# Mutating a minibinder against a cytochrome b561 domain-containing protein

The target is a cytochrome b561 domain-containing protein from Bacteroidota.

Target sequence: MLITQRVLWGQKGLLRPIIQLNTANREKELKVRRAMLVAHQVLGFITLGGMAGQGITGSQLYKGNARNYDIHENLATAVNISYGATAAMSLFTPPPLINRDKKLSAIRLHKWLAVVHMAGMIATNVLAENGPRSLHRAAAITTFTSFGAAIISIKF

Starting binder sequence: SPEVKKRIKELRKKVKKAGKENGVYYIEKEFMEYLDDAEEMSDEDAEEFLDDIENVFYYLFVELPNQ

Predicted starting complex, target first:
Amino acid sequence: MLITQRVLWGQKGLLRPIIQLNTANREKELKVRRAMLVAHQVLGFITLGGMAGQGITGSQLYKGNARNYDIHENLATAVNISYGATAAMSLFTPPPLINRDKKLSAIRLHKWLAVVHMAGMIATNVLAENGPRSLHRAAAITTFTSFGAAIISIKF
Amino acid sequence: SPEVKKRIKELRKKVKKAGKENGVYYIEKEFMEYLDDAEEMSDEDAEEFLDDIENVFYYLFVELPNQ
Repeated sequence: MLITQRVLWGQKGLLRPIIQLNTANREKELKVRRAMLVAHQVLGFITLGGMAGQGITGSQLYKGNARNYDIHENLATAVNISYGATAAMSLFTPPPLINRDKKLSAIRLHKWLAVVHMAGMIATNVLAENGPRSLHRAAAITTFTSFGAAIISIKF
Repeated sequence: SPEVKKRIKELRKKVKKAGKENGVYYIEKEFMEYLDDAEEMSDEDAEEFLDDIENVFYYLFVELPNQ
């Protein structure tokens, strides 16, 4: 169980005063979990596509400067929102009945890649405002590759 | 191993019965997915995982309802 899930859904979690821990509620929670993880997967692919678009608009920024700058910045906002929603769907979803992380190395790899792309996402946004462009690009590339690798890690 | 496969088959029957009797579709589905995973494990890993499955099954269908 992730720490974020334990805080909300654990035996003493913040939600347990209003959603009591019993078998009927665990059943409903697992239904919600499946819906949230489908949304996580869909939003993840949308976010990856948006990141690719950020790479394209960023490389084209020096042609048609004013419009390409606005497009890049508006797309960055959309990608940040979809990224946040993607992360929230997995971090705050009800936990499974049994933690499989020790049994499935692919899930463990996915989690470690998530740490990398989350740190990279923060760095990309901080460096966009005040950082050197070369460091911004390096952070963005690191984020894109680790996010893509995280998607692939679950498929294999 | 035939012993592990027999244990898995017996657990599937218990899970299906409990799911039907309690009307818990998503709990049943998750247990069936765990049992599918156990079929692909080594005998040692499968036996350990099956122990975990049985403990959680007992918790959900015996301990929690009797609190």

All structures here are predicted, and each outcome comes from comparing modelled interfaces rather than from measurement.

## Tyr25 to Pro and Phe49 to Leu

Problem: The starting binder is the incumbent, or best design so far. Claim: Tyr25 to Pro with Phe49 to Leu improves its predicted binding. Agree or disagree?

Solution: Agree, and this variant becomes the incumbent. In the binder's second helix, Pro25 rests against target Glu27, replacing tyrosine's backbone hydrogen bond. In the third, Leu49 touches only target Arg100, whereas phenylalanine also reached Ile98 and Lys103. Binder Ile27 gains contact with target Leu97, and other packing shifts around Ile98. Proline may steady the helix's start, or leucine may fit better, but neither is tested alone.

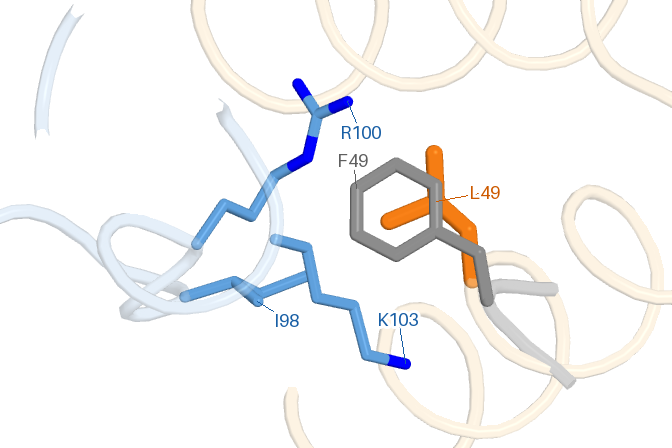
Phe49 to Leu beside target Ile98, Arg100 and Lys103, with the old side chain gray, the new one orange and target residues blue. The close-ups each come from a single predicted structure, whose polar contacts are dashed; only those that persist from model to model count as bonds in the text.

## Ser1 to Gly

Problem: Should Ser1 to Gly bind worse than the incumbent?

Solution: No, it is predicted to bind better and becomes the incumbent, carrying both earlier mutations. Neither residue makes lasting contact with the target from this end of the chain, so contacts do not explain the gain.

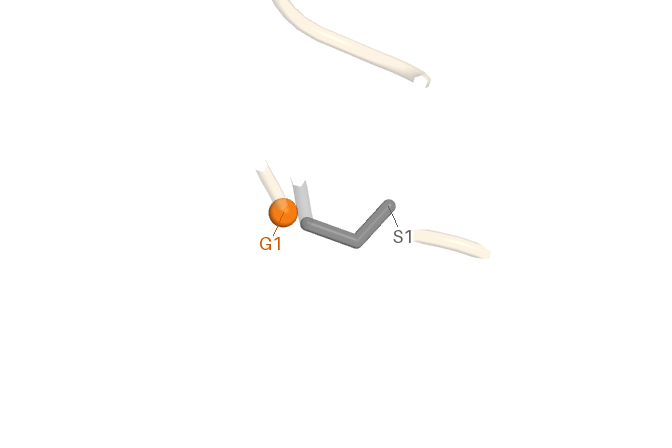
Ser1 to Gly, with no target residue near enough to draw.

## Ile53 to Met

Problem: Is Ile53 to Met predicted to be beneficial, detrimental or neutral?

Solution: Detrimental, so Ile53 stays. Both side chains reach target Ile98 from the third helix. With methionine, binder Val56 settles against target Leu97 and Ile98, but the second helix loses packing against target Arg34 and Leu30. The longer side chain may shift how the helices sit.

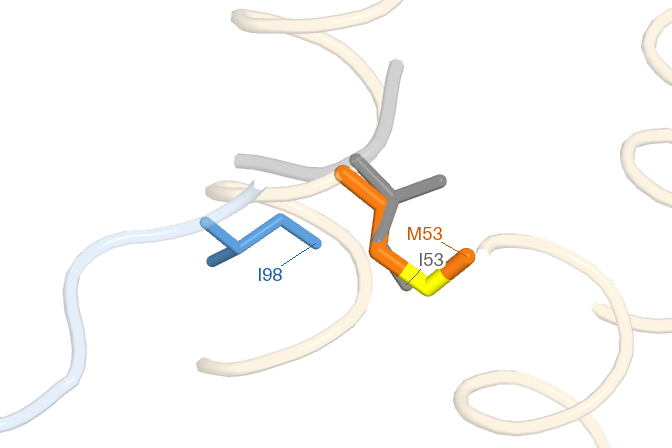
Ile53 to Met beside target Ile98.

## Tyr34 to Val and Asp52 to Phe

Problem: If the incumbent acquires Tyr34 to Val and Asp52 to Phe, which way does predicted binding move?

Solution: Downward, so neither is kept. Val34, in the second helix, still touches target Ile98 and Arg100 but lacks tyrosine's hydrogen bond to the Ile98 backbone. Phe52, in the third, meets Ile98 as aspartate did, while binder Leu49 loses Arg100. Either the lost bond or the added bulk could matter; the pair cannot separate them.

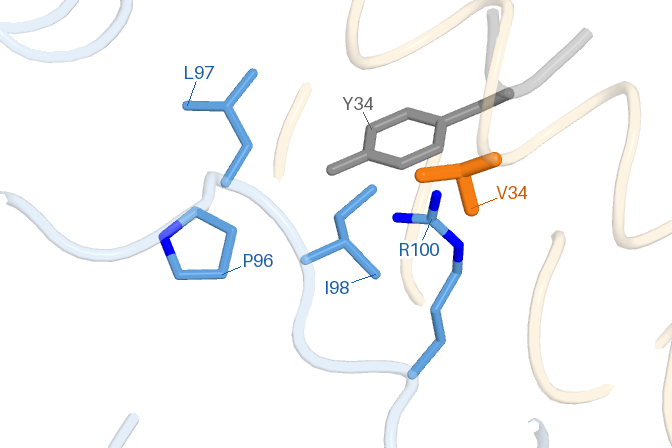
Tyr34 to Val beside target Pro96, Leu97, Ile98 and Arg100.

## Ile53 to Val

Problem: What does Ile53 to Val do to predicted binding?

Solution: It leaves it about unchanged, and Ile53 stays. The shorter valine only grazes target Ile98. Given the methionine result, this position seems to tolerate a compact, branched side chain better than a long, flexible one.

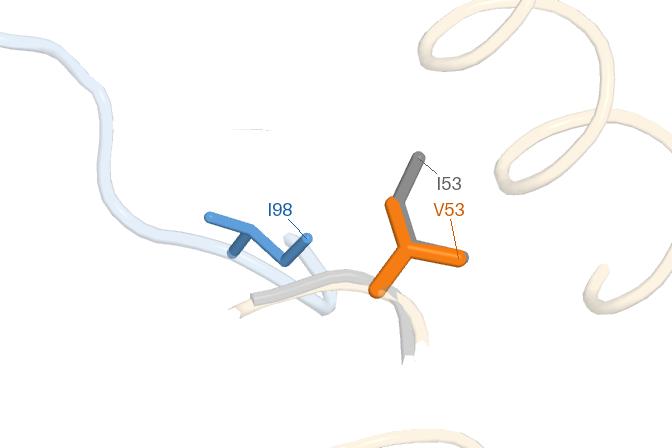
Ile53 to Val beside target Ile98.

## Lys29 to Arg

Problem: Claim: the Lys29 to Arg variant is a better predicted binder than the incumbent. Agree or disagree?

Solution: Disagree; it is about equal and is not adopted. Both residues lie against target Arg34 from the second helix, placing two positive charges close together, so the chemistry changes little.

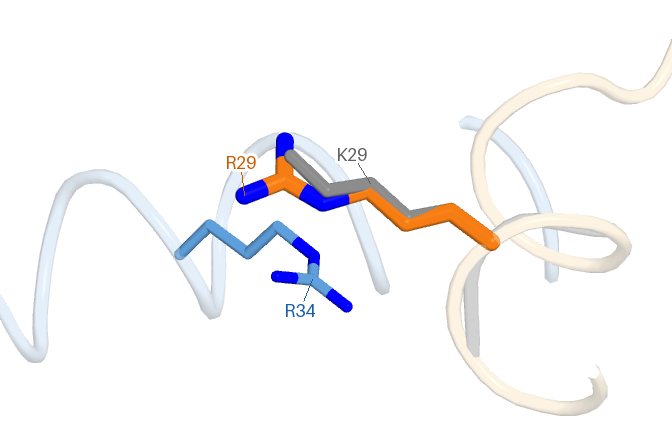
Lys29 to Arg beside target Arg34.

## Val56 to Tyr

Problem: Would you expect Val56 to Tyr to weaken binding?

Solution: No, predicted binding is about the same, and Val56 stays. From the third helix, valine just brushes target Leu97 and Ile98, whereas tyrosine presses against Leu97. There appears to be room for a ring, but little reward.

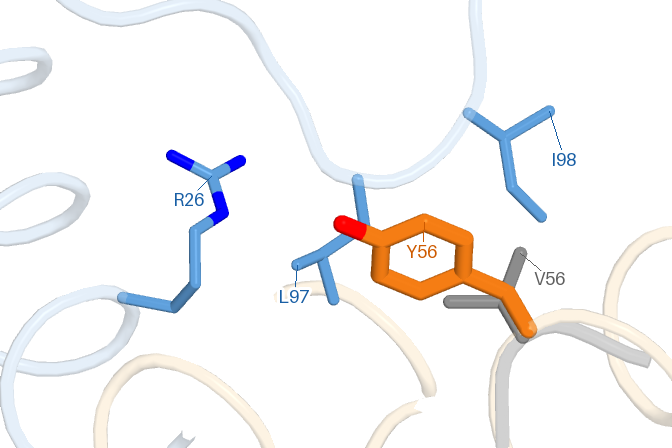
Val56 to Tyr beside target Arg26, Leu97 and Ile98.

## Tyr34 to Ala

Problem: Which label fits the prediction for Tyr34 to Ala: beneficial, detrimental or neutral?

Solution: Neutral, and Tyr34 stays. Alanine still touches target Ile98 but gives up the backbone hydrogen bond and the Arg100 contact. New salt bridges, from binder Glu30 to target Arg34 and binder Glu33 to target Arg100, may compensate. Losing tyrosine's bond therefore seems insufficient to explain the earlier decline with Val34 and Phe52.

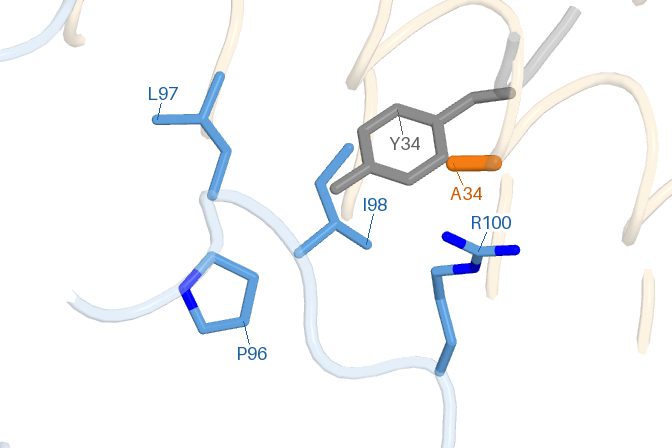
Tyr34 to Ala beside target Pro96, Leu97, Ile98 and Arg100.

## Tyr26 to Trp and Leu60 to Asp

Problem: Suppose the incumbent takes on Tyr26 to Trp and Leu60 to Asp. Where does predicted binding go?

Solution: Sharply downward, so both are discarded. Trp26, in the second helix, keeps tyrosine's contacts with target Glu27, Lys31 and Arg34 but loses Leu30. Asp60, in the third, keeps a backbone hydrogen bond to target Thr23 but loses leucine's packing against Arg26 and Leu97. Binder Glu30 also loses its hydrogen bond to the Leu97 backbone. A charge beside hydrophobic Leu97 is a plausible cause, though the larger ring may contribute.

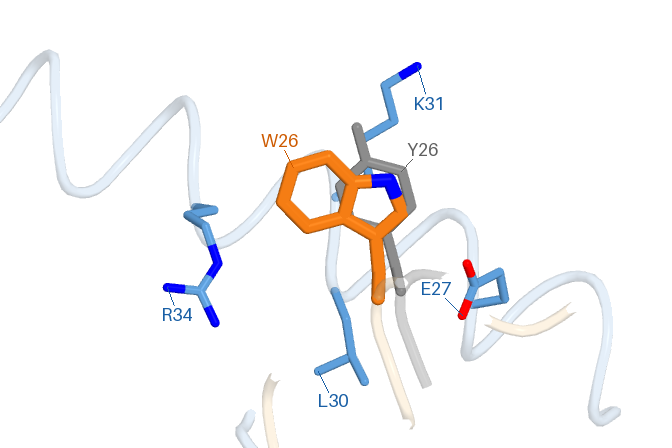
Tyr26 to Trp beside target Glu27, Leu30, Lys31 and Arg34.

## Leu49 to Val and Phe61 to Asn

Problem: How do Leu49 to Val and Phe61 to Asn together affect predicted binding?

Solution: They impair it, and the incumbent stands. In the third helix, Val49 touches target Lys103 instead of Arg100, while the small, polar Asn61 loses phenylalanine's contact with target Thr23. Binder Glu30 trades target Pro96 and Leu97 for a salt bridge with Arg34. Reduced hydrophobic packing may be responsible, but neither mutation is isolated.

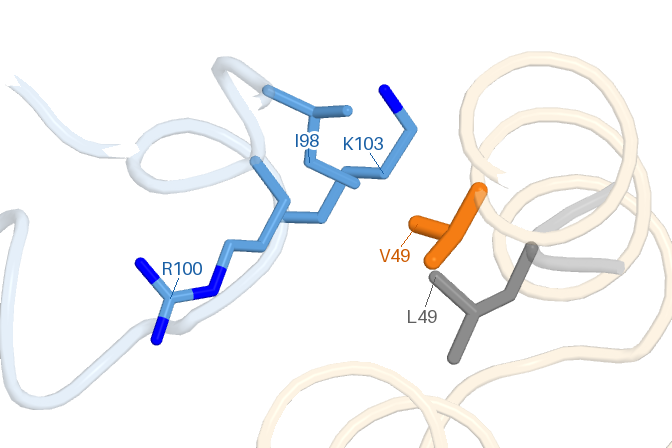
Leu49 to Val beside target Ile98, Arg100 and Lys103.

## Val56 to Ile

Problem: Claim: Val56 to Ile beats the incumbent in predicted binding. Agree or disagree?

Solution: Disagree; they are about level, so Val56 stays. Isoleucine's extra carbon turns a glancing touch on target Ile98 into steady contact. As with tyrosine, more packing from this position brings no evident benefit.

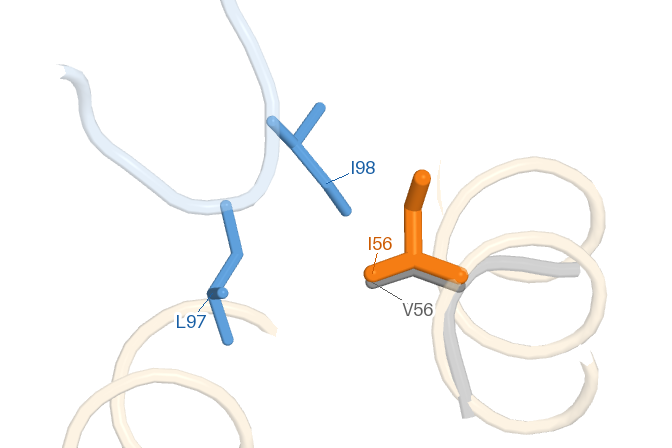
Val56 to Ile beside target Leu97 and Ile98.

## Val24 to Thr

Problem: Should the Val24 to Thr variant be set aside as a weaker binder?

Solution: It is not kept, but its predicted binding matches the incumbent's. Both residues lean on target Glu27 from the loop before the second helix. Threonine has nearly valine's shape, and its hydroxyl adds no hydrogen bond to the target.

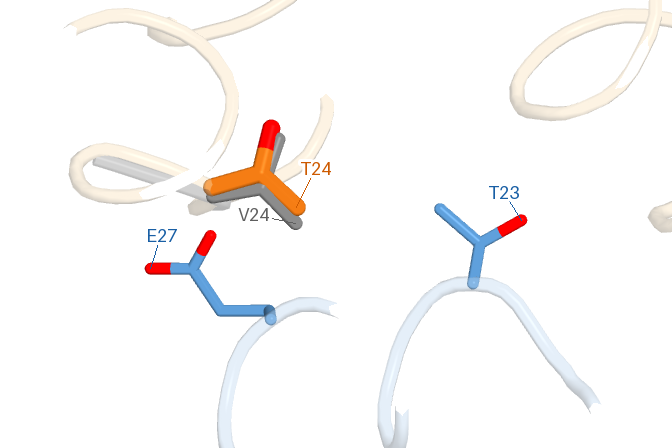
Val24 to Thr beside target Thr23 and Glu27.

## Ile27 to Lys

Problem: Would you label the predicted effect of Ile27 to Lys beneficial, detrimental or neutral?

Solution: Strongly detrimental, so Ile27 stays. From the second helix, isoleucine packs against target Glu27, Leu30 and Leu97, and its backbone hydrogen-bonds to Glu27. The lysine variant cannot be placed reliably on the target, so its contacts are unknown. Burying a charge against two leucines probably costs more than nearby Glu27 could repay.

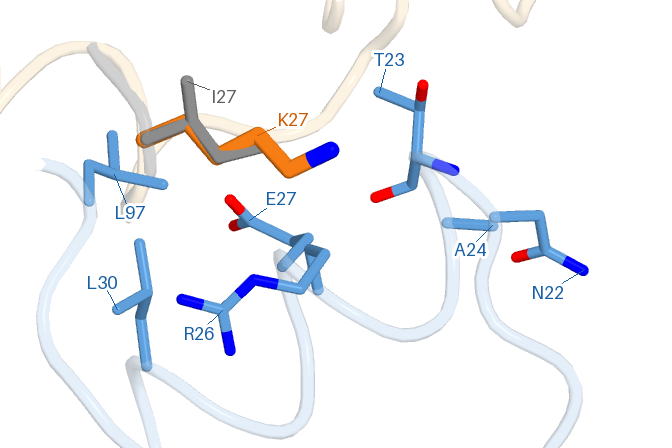
Ile27 to Lys, overlaid on the incumbent's pose, near target residues including Glu27, Leu30 and Leu97.

## Glu33 to Val

Problem: If the incumbent gains Glu33 to Val, which way does predicted binding shift?

Solution: Probably nowhere, and Glu33 stays. Glutamate forms a salt bridge from the second helix to target Arg34, while valine makes no lasting contact. The bridge seems dispensable, perhaps because water competes for both charges.

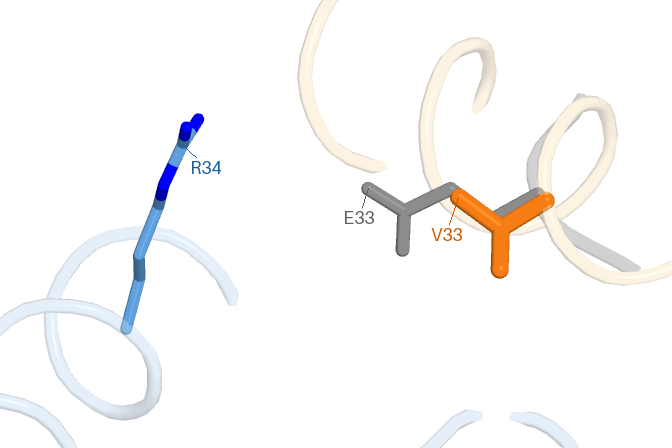
Glu33 to Val beside target Arg34.

## Lys29 to Gln and Asn55 to Asp

Problem: What do Lys29 to Gln and Asn55 to Asp do to predicted binding?

Solution: They leave it essentially unchanged, and neither is adopted. Gln29 still lies against target Arg34 but removes the like-charge pairing. Position 55, in the third helix, has no steady target contact either way. Unless the two effects cancel, the repulsion costs little.

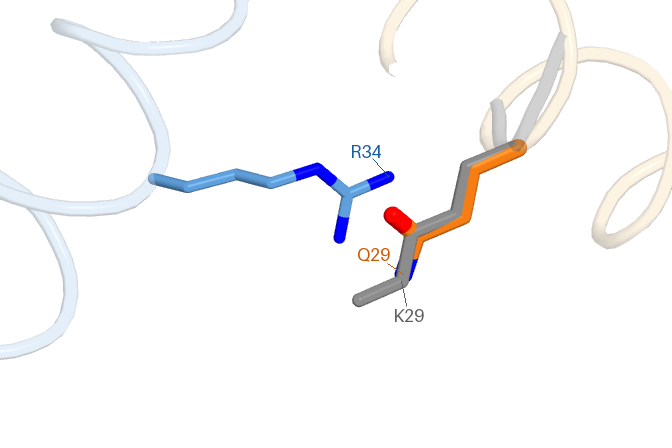
Lys29 to Gln beside target Arg34.

## Glu30 to Ser

Problem: Claim: Glu30 to Ser strengthens predicted binding. Agree or disagree?

Solution: Disagree; it is about equal, and Glu30 stays. From the second helix, glutamate touches target Leu30, Pro96 and Leu97 and hydrogen-bonds to the Leu97 backbone. Serine retains only the packing against Leu97. This suggests that Glu30's lost contacts do not alone explain the declines in the Trp26 with Asp60 and Val49 with Asn61 variants.

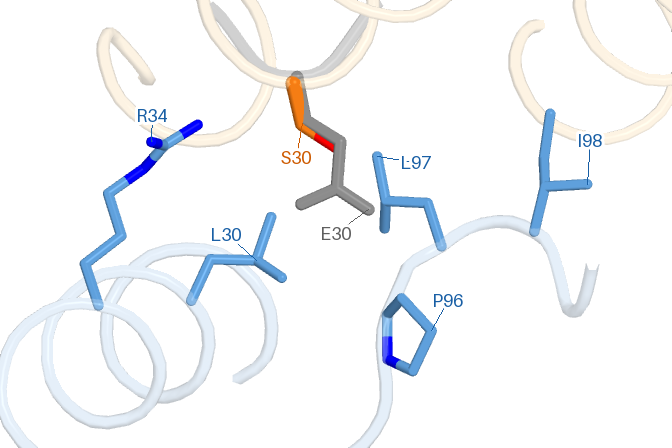
Glu30 to Ser beside target Leu30, Arg34, Pro96, Leu97 and Ile98.

## Val24 to Arg

Problem: Is Val24 to Arg expected to bind worse than the incumbent?

Solution: No, about the same, and Val24 stays. Arginine keeps the contact with target Glu27 and also reaches Ala24, but forms no salt bridge. Together with threonine, it suggests a permissive loop position.

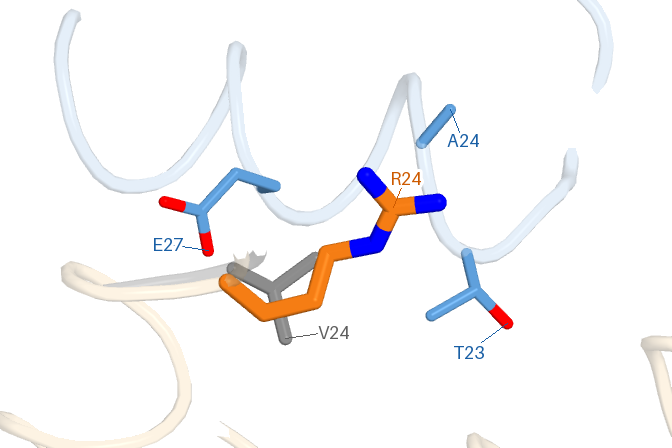
Val24 to Arg beside target Thr23, Ala24 and Glu27.

## What the target wants from a binder

The best design carries Ser1 to Gly, Tyr25 to Pro and Phe49 to Leu. It is predicted to bind far better than the starting binder, with a confidently modelled interface.

Final binder sequence: GPEVKKRIKELRKKVKKAGKENGVPYIEKEFMEYLDDAEEMSDEDAEELLDDIENVFYYLFVELPNQ

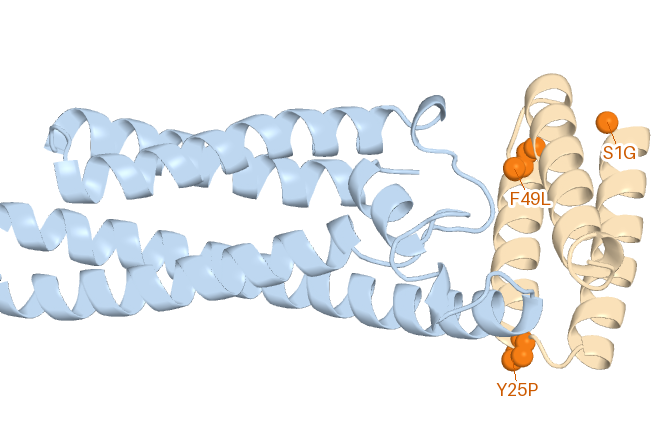
The final complex, with the target pale blue, the binder pale orange and the side chains that differ from the start as orange spheres.

The predictions favor hydrophobic cover for target Leu30, Leu97 and Ile98. Binder Ile27 has the clearest support, with Phe31 and Leu60 also meeting Leu97 and a compact isoleucine or valine at position 53 facing Ile98. Binder Tyr26 and Ile27 make backbone hydrogen bonds to target Glu27. Keeping the binder's Tyr26 ring, Leu60 and Phe61 is prudent, although each is replaced only in a pair. Pro25 and Leu49 are favored jointly, and Gly1 for no visible reason.

Binder positions 24, 29, 30, 33 and 56 accept the substitutions tried without predicted gain, and position 34 accepts alanine. The binder's Asp37 and Glu48 form salt bridges with target Arg100 and Lys103, but their value is untested.

Above all, the predictions argue against lysine at binder position 27 and against pairing Trp26 with Asp60, both of which put a charge where a hydrophobic side chain covers target Leu97. They also disfavor Met53, Val34 with Phe52, and Val49 with Asn61.